Researcher: The target is a hydrolase from Lentisphaerae bacterium ADurb.Bin242, with this sequence: MIIAVDFDNTIARTTFPEIHDEIAGAVAALSRFQNAGHTVILWTCREGKCLDEAILWLAGRGFTPDCVNCNSEKQIAEWGTDPRKIGADVYIDDRNALCEINWKRIEEFVNRKAVVSNE

The starting design is a 73-residue minibinder: GLSRRVRNQIRFVRRAIRRSRRIRQIAASLLERYSDEFSPEILEIAKRALRNPDPDEAERRYDQGIERVLAAQ

What site does it cover?

Modeller: Every structure and outcome here comes from computed predictions, with nothing measured. The site spans a target helix carrying acidic D52 and E53 beside nonpolar I55, L56 and A59, and a loop stretch including T64, D66 and V68. The binder meets it with its first two helices and the loop between them. Each candidate is made from the running best, initially the starting design, and compared with it.

Researcher: The binder substitution R33G would impair recognition of the target. True?

Modeller: True, predicted recognition is severely impaired. R33, in helix 2, lies against the target's D52 and forms a salt bridge with it. Glycine removes the charge and tends to destabilize helices, either of which could explain why this candidate has no reliable placement.

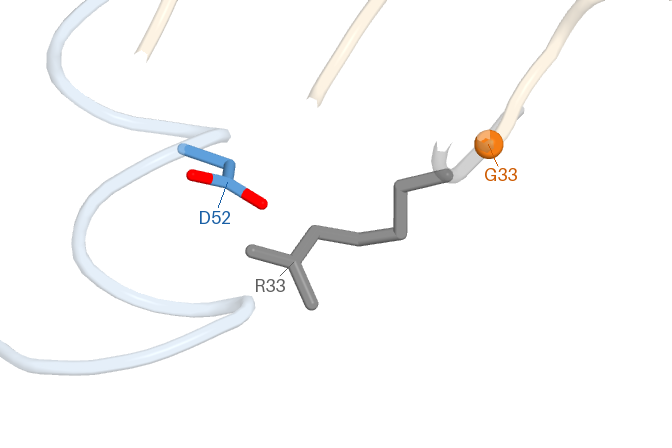
R33G beside target D52, with the old side chain gray, the new one orange and the target residue blue. Each close-up shows one of several predicted models, with close polar atoms joined by dashes; a bond that most other predictions lack is treated as absent in the text.

Researcher: What verdict would you give F12T with R19H for binding the target?

Modeller: Unfavourable; predicted binding drops sharply. F12 rests on the target's I55, L56, A59 and T64, while R19 hydrogen-bonds to target Q34 and pairs with D66. Threonine covers less nonpolar surface, and histidine is shorter than arginine and mostly neutral. The pose becomes uncertain, and either substitution could be responsible.

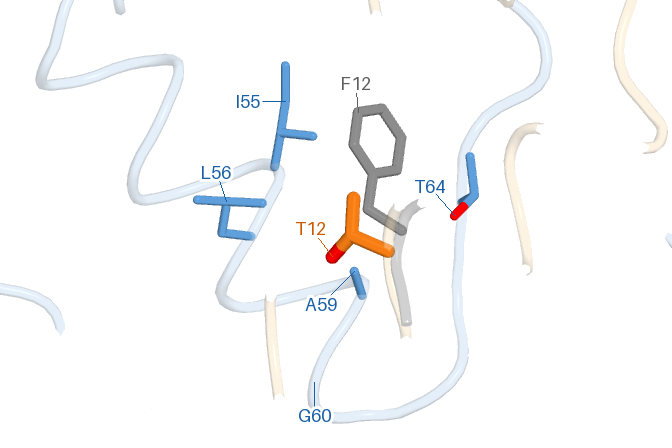
F12T laid onto the earlier pose, with target I55, L56, A59, G60 and T64.

Researcher: Would I23M disrupt binding to the target?

Modeller: No, modelled binding looks undisturbed. I23, in helix 2, touches target D66, and the longer methionine also reaches C67 and V68. However, binder F12, R15 and R19 lose their respective contacts with target A59, F63 and Q34. The gains and losses may cancel, and the substitution is not kept.

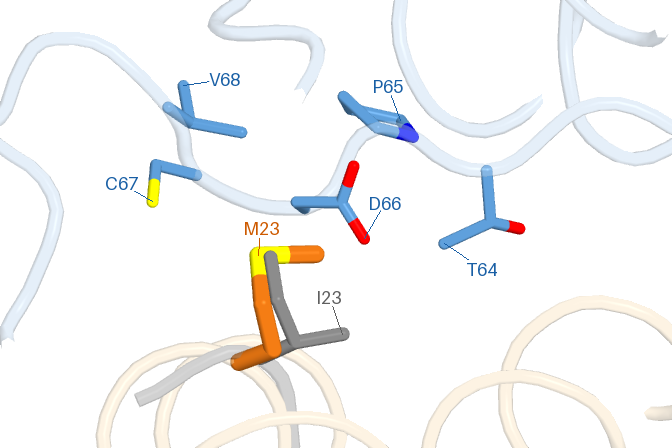
I23M with target T64, P65, D66, C67 and V68.

Researcher: In the computational model, does I26S tighten or loosen the complex?

Modeller: It loosens the modelled complex greatly, leaving no dependable pose. I26, in helix 2, sits against the target's V68. Small, polar serine is probably a poor partner for that nonpolar side chain.

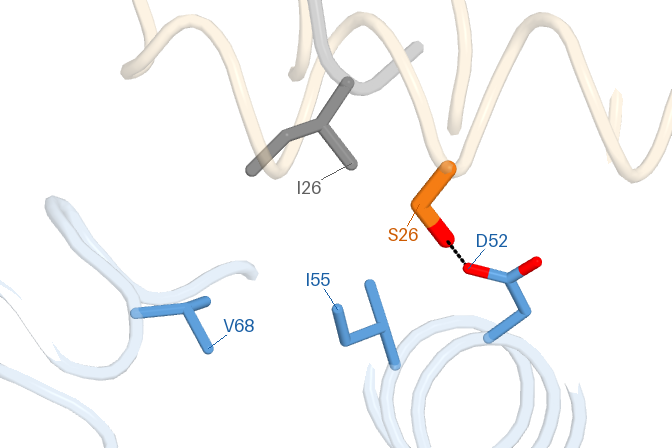
I26S with target D52, I55 and V68.

Researcher: R21N would impair recognition of the target. True?

Modeller: Not true; predicted recognition stays steady. Neither arginine nor asparagine makes lasting contact with the target from this spot in helix 2, which probably explains the tolerance. The running best keeps R21.

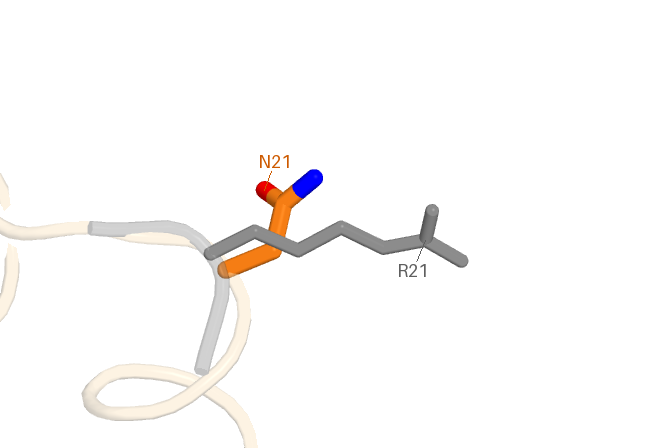
R21N, with no target residue near enough to draw.

Researcher: What is your verdict on R33L?

Modeller: Unfavourable; predicted binding falls steeply, and the binder cannot be placed with confidence. Leucine suits a helix and offers bulk, but cannot replace the salt bridge to target D52. Since both leucine and glycine fail, lost charge pairing is a likelier explanation than helix flexibility alone.

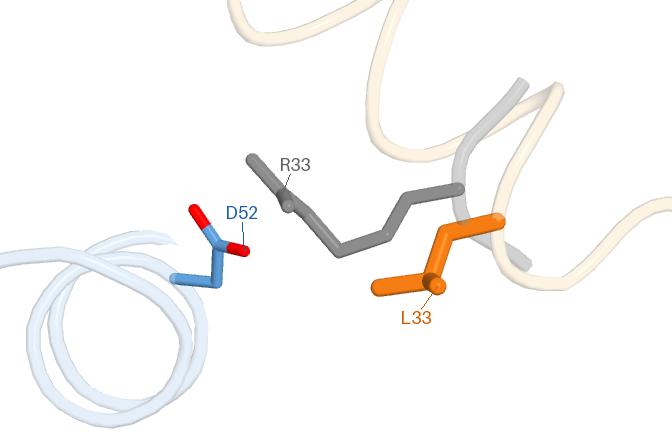
R33L beside target D52.

Researcher: Would R15Y with Y34F disrupt binding?

Modeller: Yes, predicted binding is badly disrupted. R15 lies along target G62, F63 and T64, hydrogen-bonding to T64 and the G62 backbone. Y34 hydrogen-bonds to target D52. A rigid tyrosine may fit poorly at position 15, and phenylalanine lacks the hydroxyl needed for the bond from position 34. No clear pose emerges, and the effects cannot be separated.

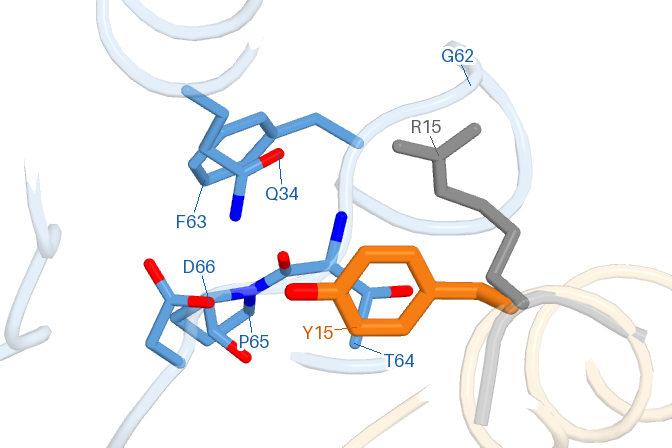
R15Y laid onto the earlier pose, with target Q34 and G62 through D66.

Researcher: Does F12N tighten or loosen the modelled complex?

Modeller: It loosens it drastically, and the prediction settles on no trustworthy arrangement. This isolates position 12, where a small polar amide replaces the ring covering target I55, L56, A59 and T64. That patch appears to need a substantial hydrophobic partner.

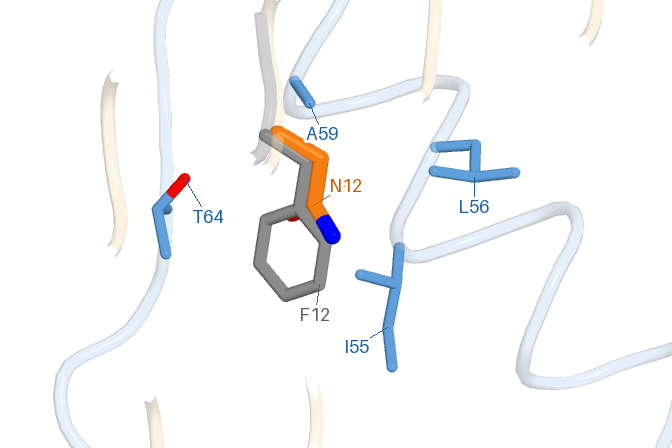
F12N laid onto the earlier pose, with target I55, L56, A59 and T64.

Researcher: N8T with R33N would impair recognition. True?

Modeller: True, predicted recognition is far poorer, with the binder's position unresolved. N8 touches target L56 and hydrogen-bonds to its backbone, which threonine may not reach. Neutral asparagine at position 33 gives up the salt bridge to target D52. That alone could account for the result, so this says little about N8.

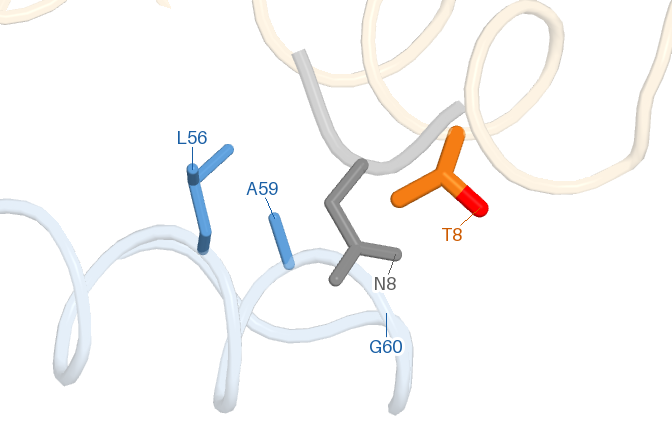
N8T with target L56, A59 and G60.

Researcher: What verdict would you give L30F with R33H?

Modeller: Unfavourable; predicted binding goes down. L30 fits against target D52 and L56, where phenylalanine may be too bulky, and histidine is unlikely to preserve arginine's pairing with D52. The decline is smaller than with the other R33 replacements, but without a reliable pose, the contacts cannot say why.

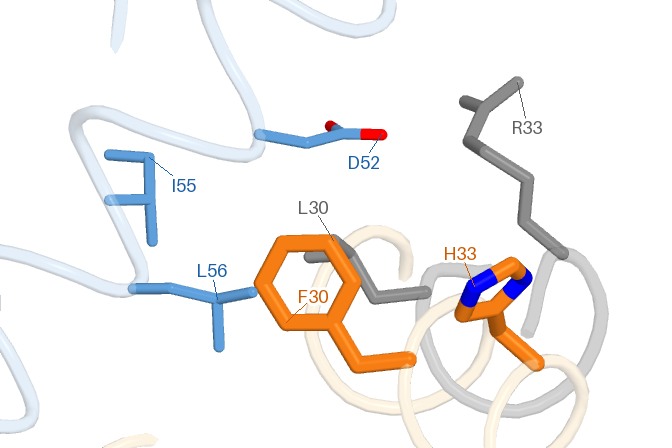
L30F and R33H with target D52, I55 and L56.

Researcher: Would F12T with L30N disrupt binding?

Modeller: Yes, heavily, according to the prediction. F12 and L30 meet target L56 from different binder helices. Making both polar plausibly strips away its hydrophobic cover, and no convincing docking remains. The share due to L30N is unknown.

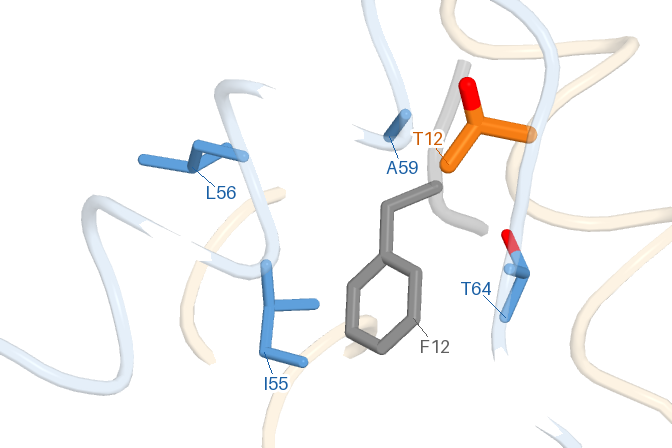
F12T with target I55, L56, A59 and T64.

Researcher: In the model, does N8A with R11A tighten or loosen the complex?

Modeller: It loosens the modelled complex greatly, leaving the pose in doubt. Alanine's side chain cannot make N8's hydrogen bond to the target's L56 backbone, and offers little in place of R11's contact with target G60. Alanine favours helices, so lost contacts seem the likelier cause, at either or both positions.

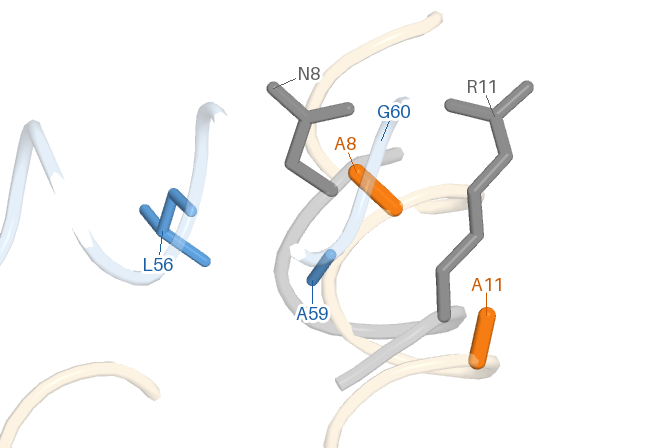
N8A and R11A with target L56, A59 and G60.

Researcher: R15G with R19K would impair recognition. True?

Modeller: Not true; predicted recognition improves greatly, and this candidate becomes the running best. G15 gives up arginine's hydrogen bonds to target G62 and T64, and only grazes T64. K19 loses the bond to target Q34, but keeps the D66 salt bridge and now leans on T64. Removing the bulky R15 may give lysine room against the loop, though the contacts do not fully explain so large a gain, and neither substitution can be credited alone.

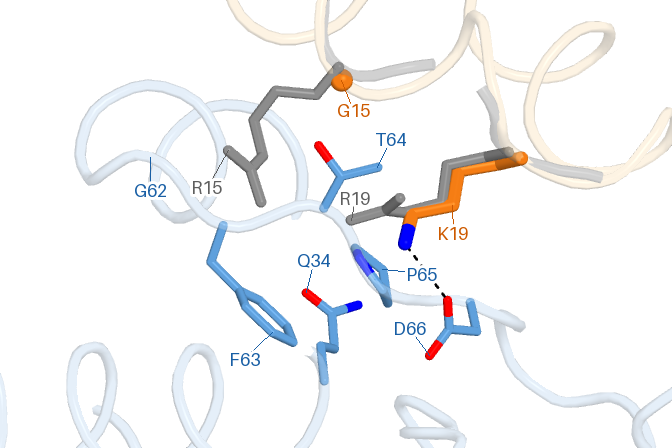
R15G and R19K with target Q34 and G62 through D66.

Researcher: What is your verdict on F12W with Y34E?

Modeller: Unfavourable; expected binding drops a long way, with no well-defined pose. Tryptophan may be too large for F12's place against target I55, L56, A59 and T64. Glutamate replaces a hydrogen-bond donor to target D52 with a negative charge that could repel it. Either might be enough.

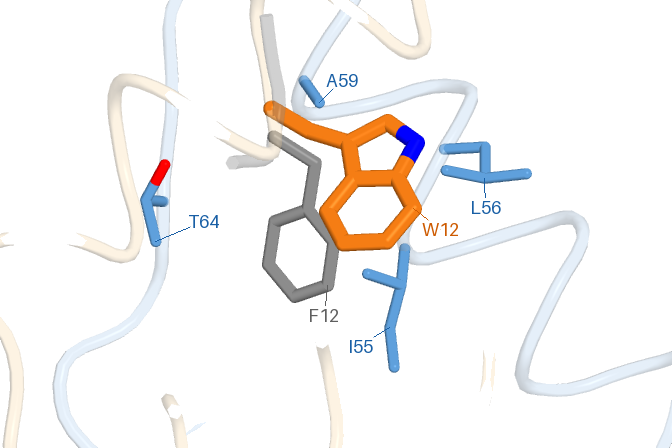
F12W laid onto the earlier pose, with target I55, L56, A59 and T64.

Researcher: Would F12A with A16V disrupt binding?

Modeller: Yes, predicted binding is severely disrupted, and the placement is unreliable. Alanine removes the ring from the target's hydrophobic patch. A16 only brushes target T64, and enlarging it to valine does not rescue the candidate. Losing the ring is the likely cause, given F12N, although valine could add crowding.

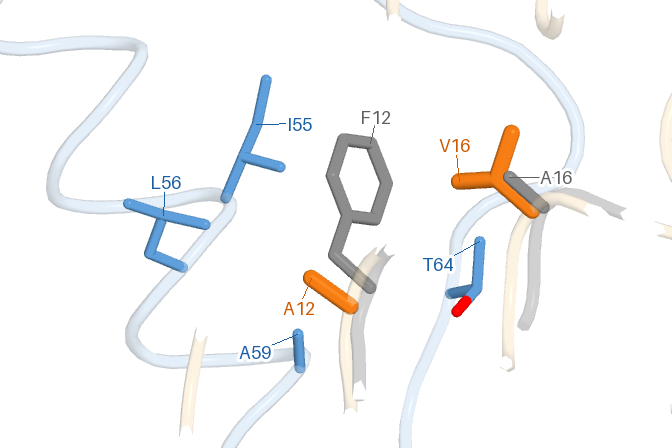
F12A and A16V laid onto the earlier pose, with target I55, L56, A59 and T64.

Researcher: On the current running best, does I23M tighten or loosen the modelled complex?

Modeller: It tightens the modelled complex and is carried forward. I23 here touches target D66 and C67; flexible methionine keeps those and adds P65 and V68, while binder R5 gains contact with target L56. The losses that accompany I23M in the starting design do not recur, suggesting that its value depends on the residues at binder positions 15 and 19.

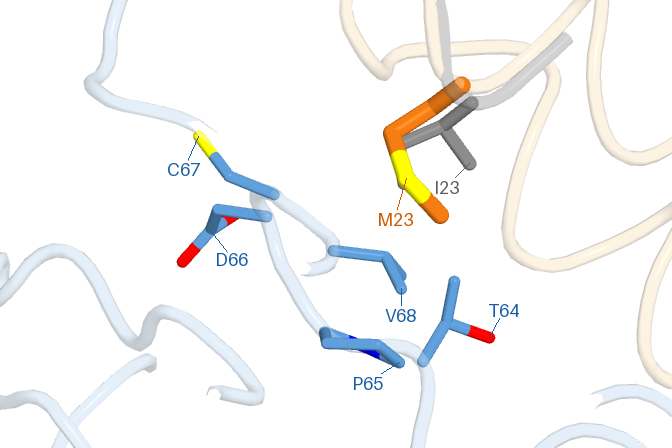
I23M with target T64, P65, D66, C67 and V68.

Researcher: The binder substitution P55R would impair recognition. True?

Modeller: Not true; predicted recognition is about the same. This position is in helix 4, where neither proline nor arginine steadily touches the target, so the added charge apparently finds no partner. The running best keeps proline.

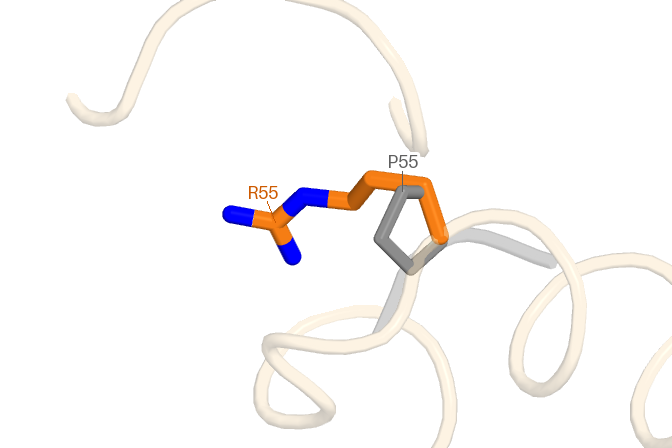
P55R, with no target residue near enough to draw.

Researcher: What verdict would you give R11T with F12L?

Modeller: Unfavourable; predicted binding goes down. T11 keeps target A59 but loses G60, while L12 keeps target I55, L56 and A59 but loses T64. Binder K19 now touches target D66 without a salt bridge, and M23 loses target C67. A new hydrogen bond from binder S20 to the target's D66 backbone and a salt bridge from binder R22 to target D82 apparently fail to compensate. Leucine may preserve part of phenylalanine's role, though its effect is not isolated.

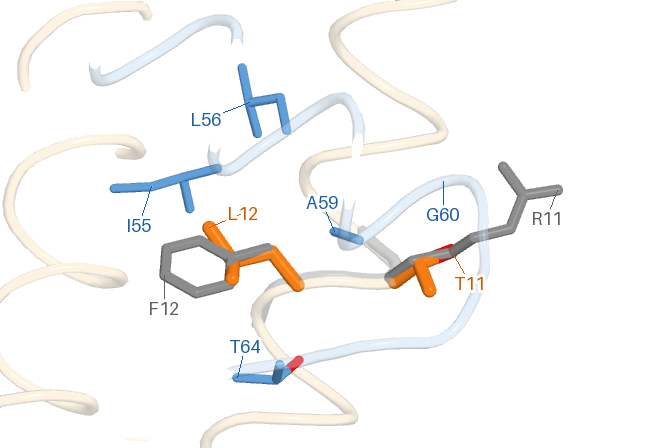
R11T and F12L with target I55, L56, A59, G60 and T64.

Researcher: Which design is best overall?

Modeller: The one carrying R15G, R19K and I23M, which has a confidently modelled interface and is predicted to bind far better than the start. Its sequence is: GLSRRVRNQIRFVRGAIRKSRRMRQIAASLLERYSDEFSPEILEIAKRALRNPDPDEAERRYDQGIERVLAAQ

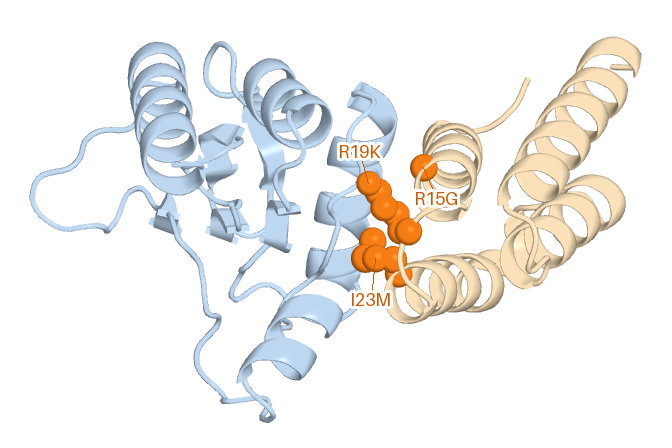
The whole final complex, with the target pale blue, the binder pale orange and the side chains that differ from the start as orange spheres.

Researcher: What does this target want from a binder?

Modeller: The predictions favour a hydrophobic centre with positive charges at its edges. Binder F12 covers the target patch of I55, L56 and A59, L30 also meets L56, and I26 meets V68. Around them, binder R33 pairs with target D52, Y34 hydrogen-bonds to the same residue, and K19 pairs with target D66. Single substitutions support F12, I26 and R33; the evidence for L30, Y34, N8 and R11 comes only from combinations. Binder R5, Q9 and R22 also make contact but are untested.

Along the target's loop, the predictions favour glycine at binder position 15 together with lysine at 19 and, in that setting, methionine at 23. They disfavour small polar residues at 12 or 26 and the loss of arginine's charge at 33. Less certainly, they disfavour resizing the side chain at 12, removing the hydrogen-bond donor at 34, or trimming 8 and 11 together. The substitutions at binder positions 21 and 55, which lack steady contact, bring no predicted gain.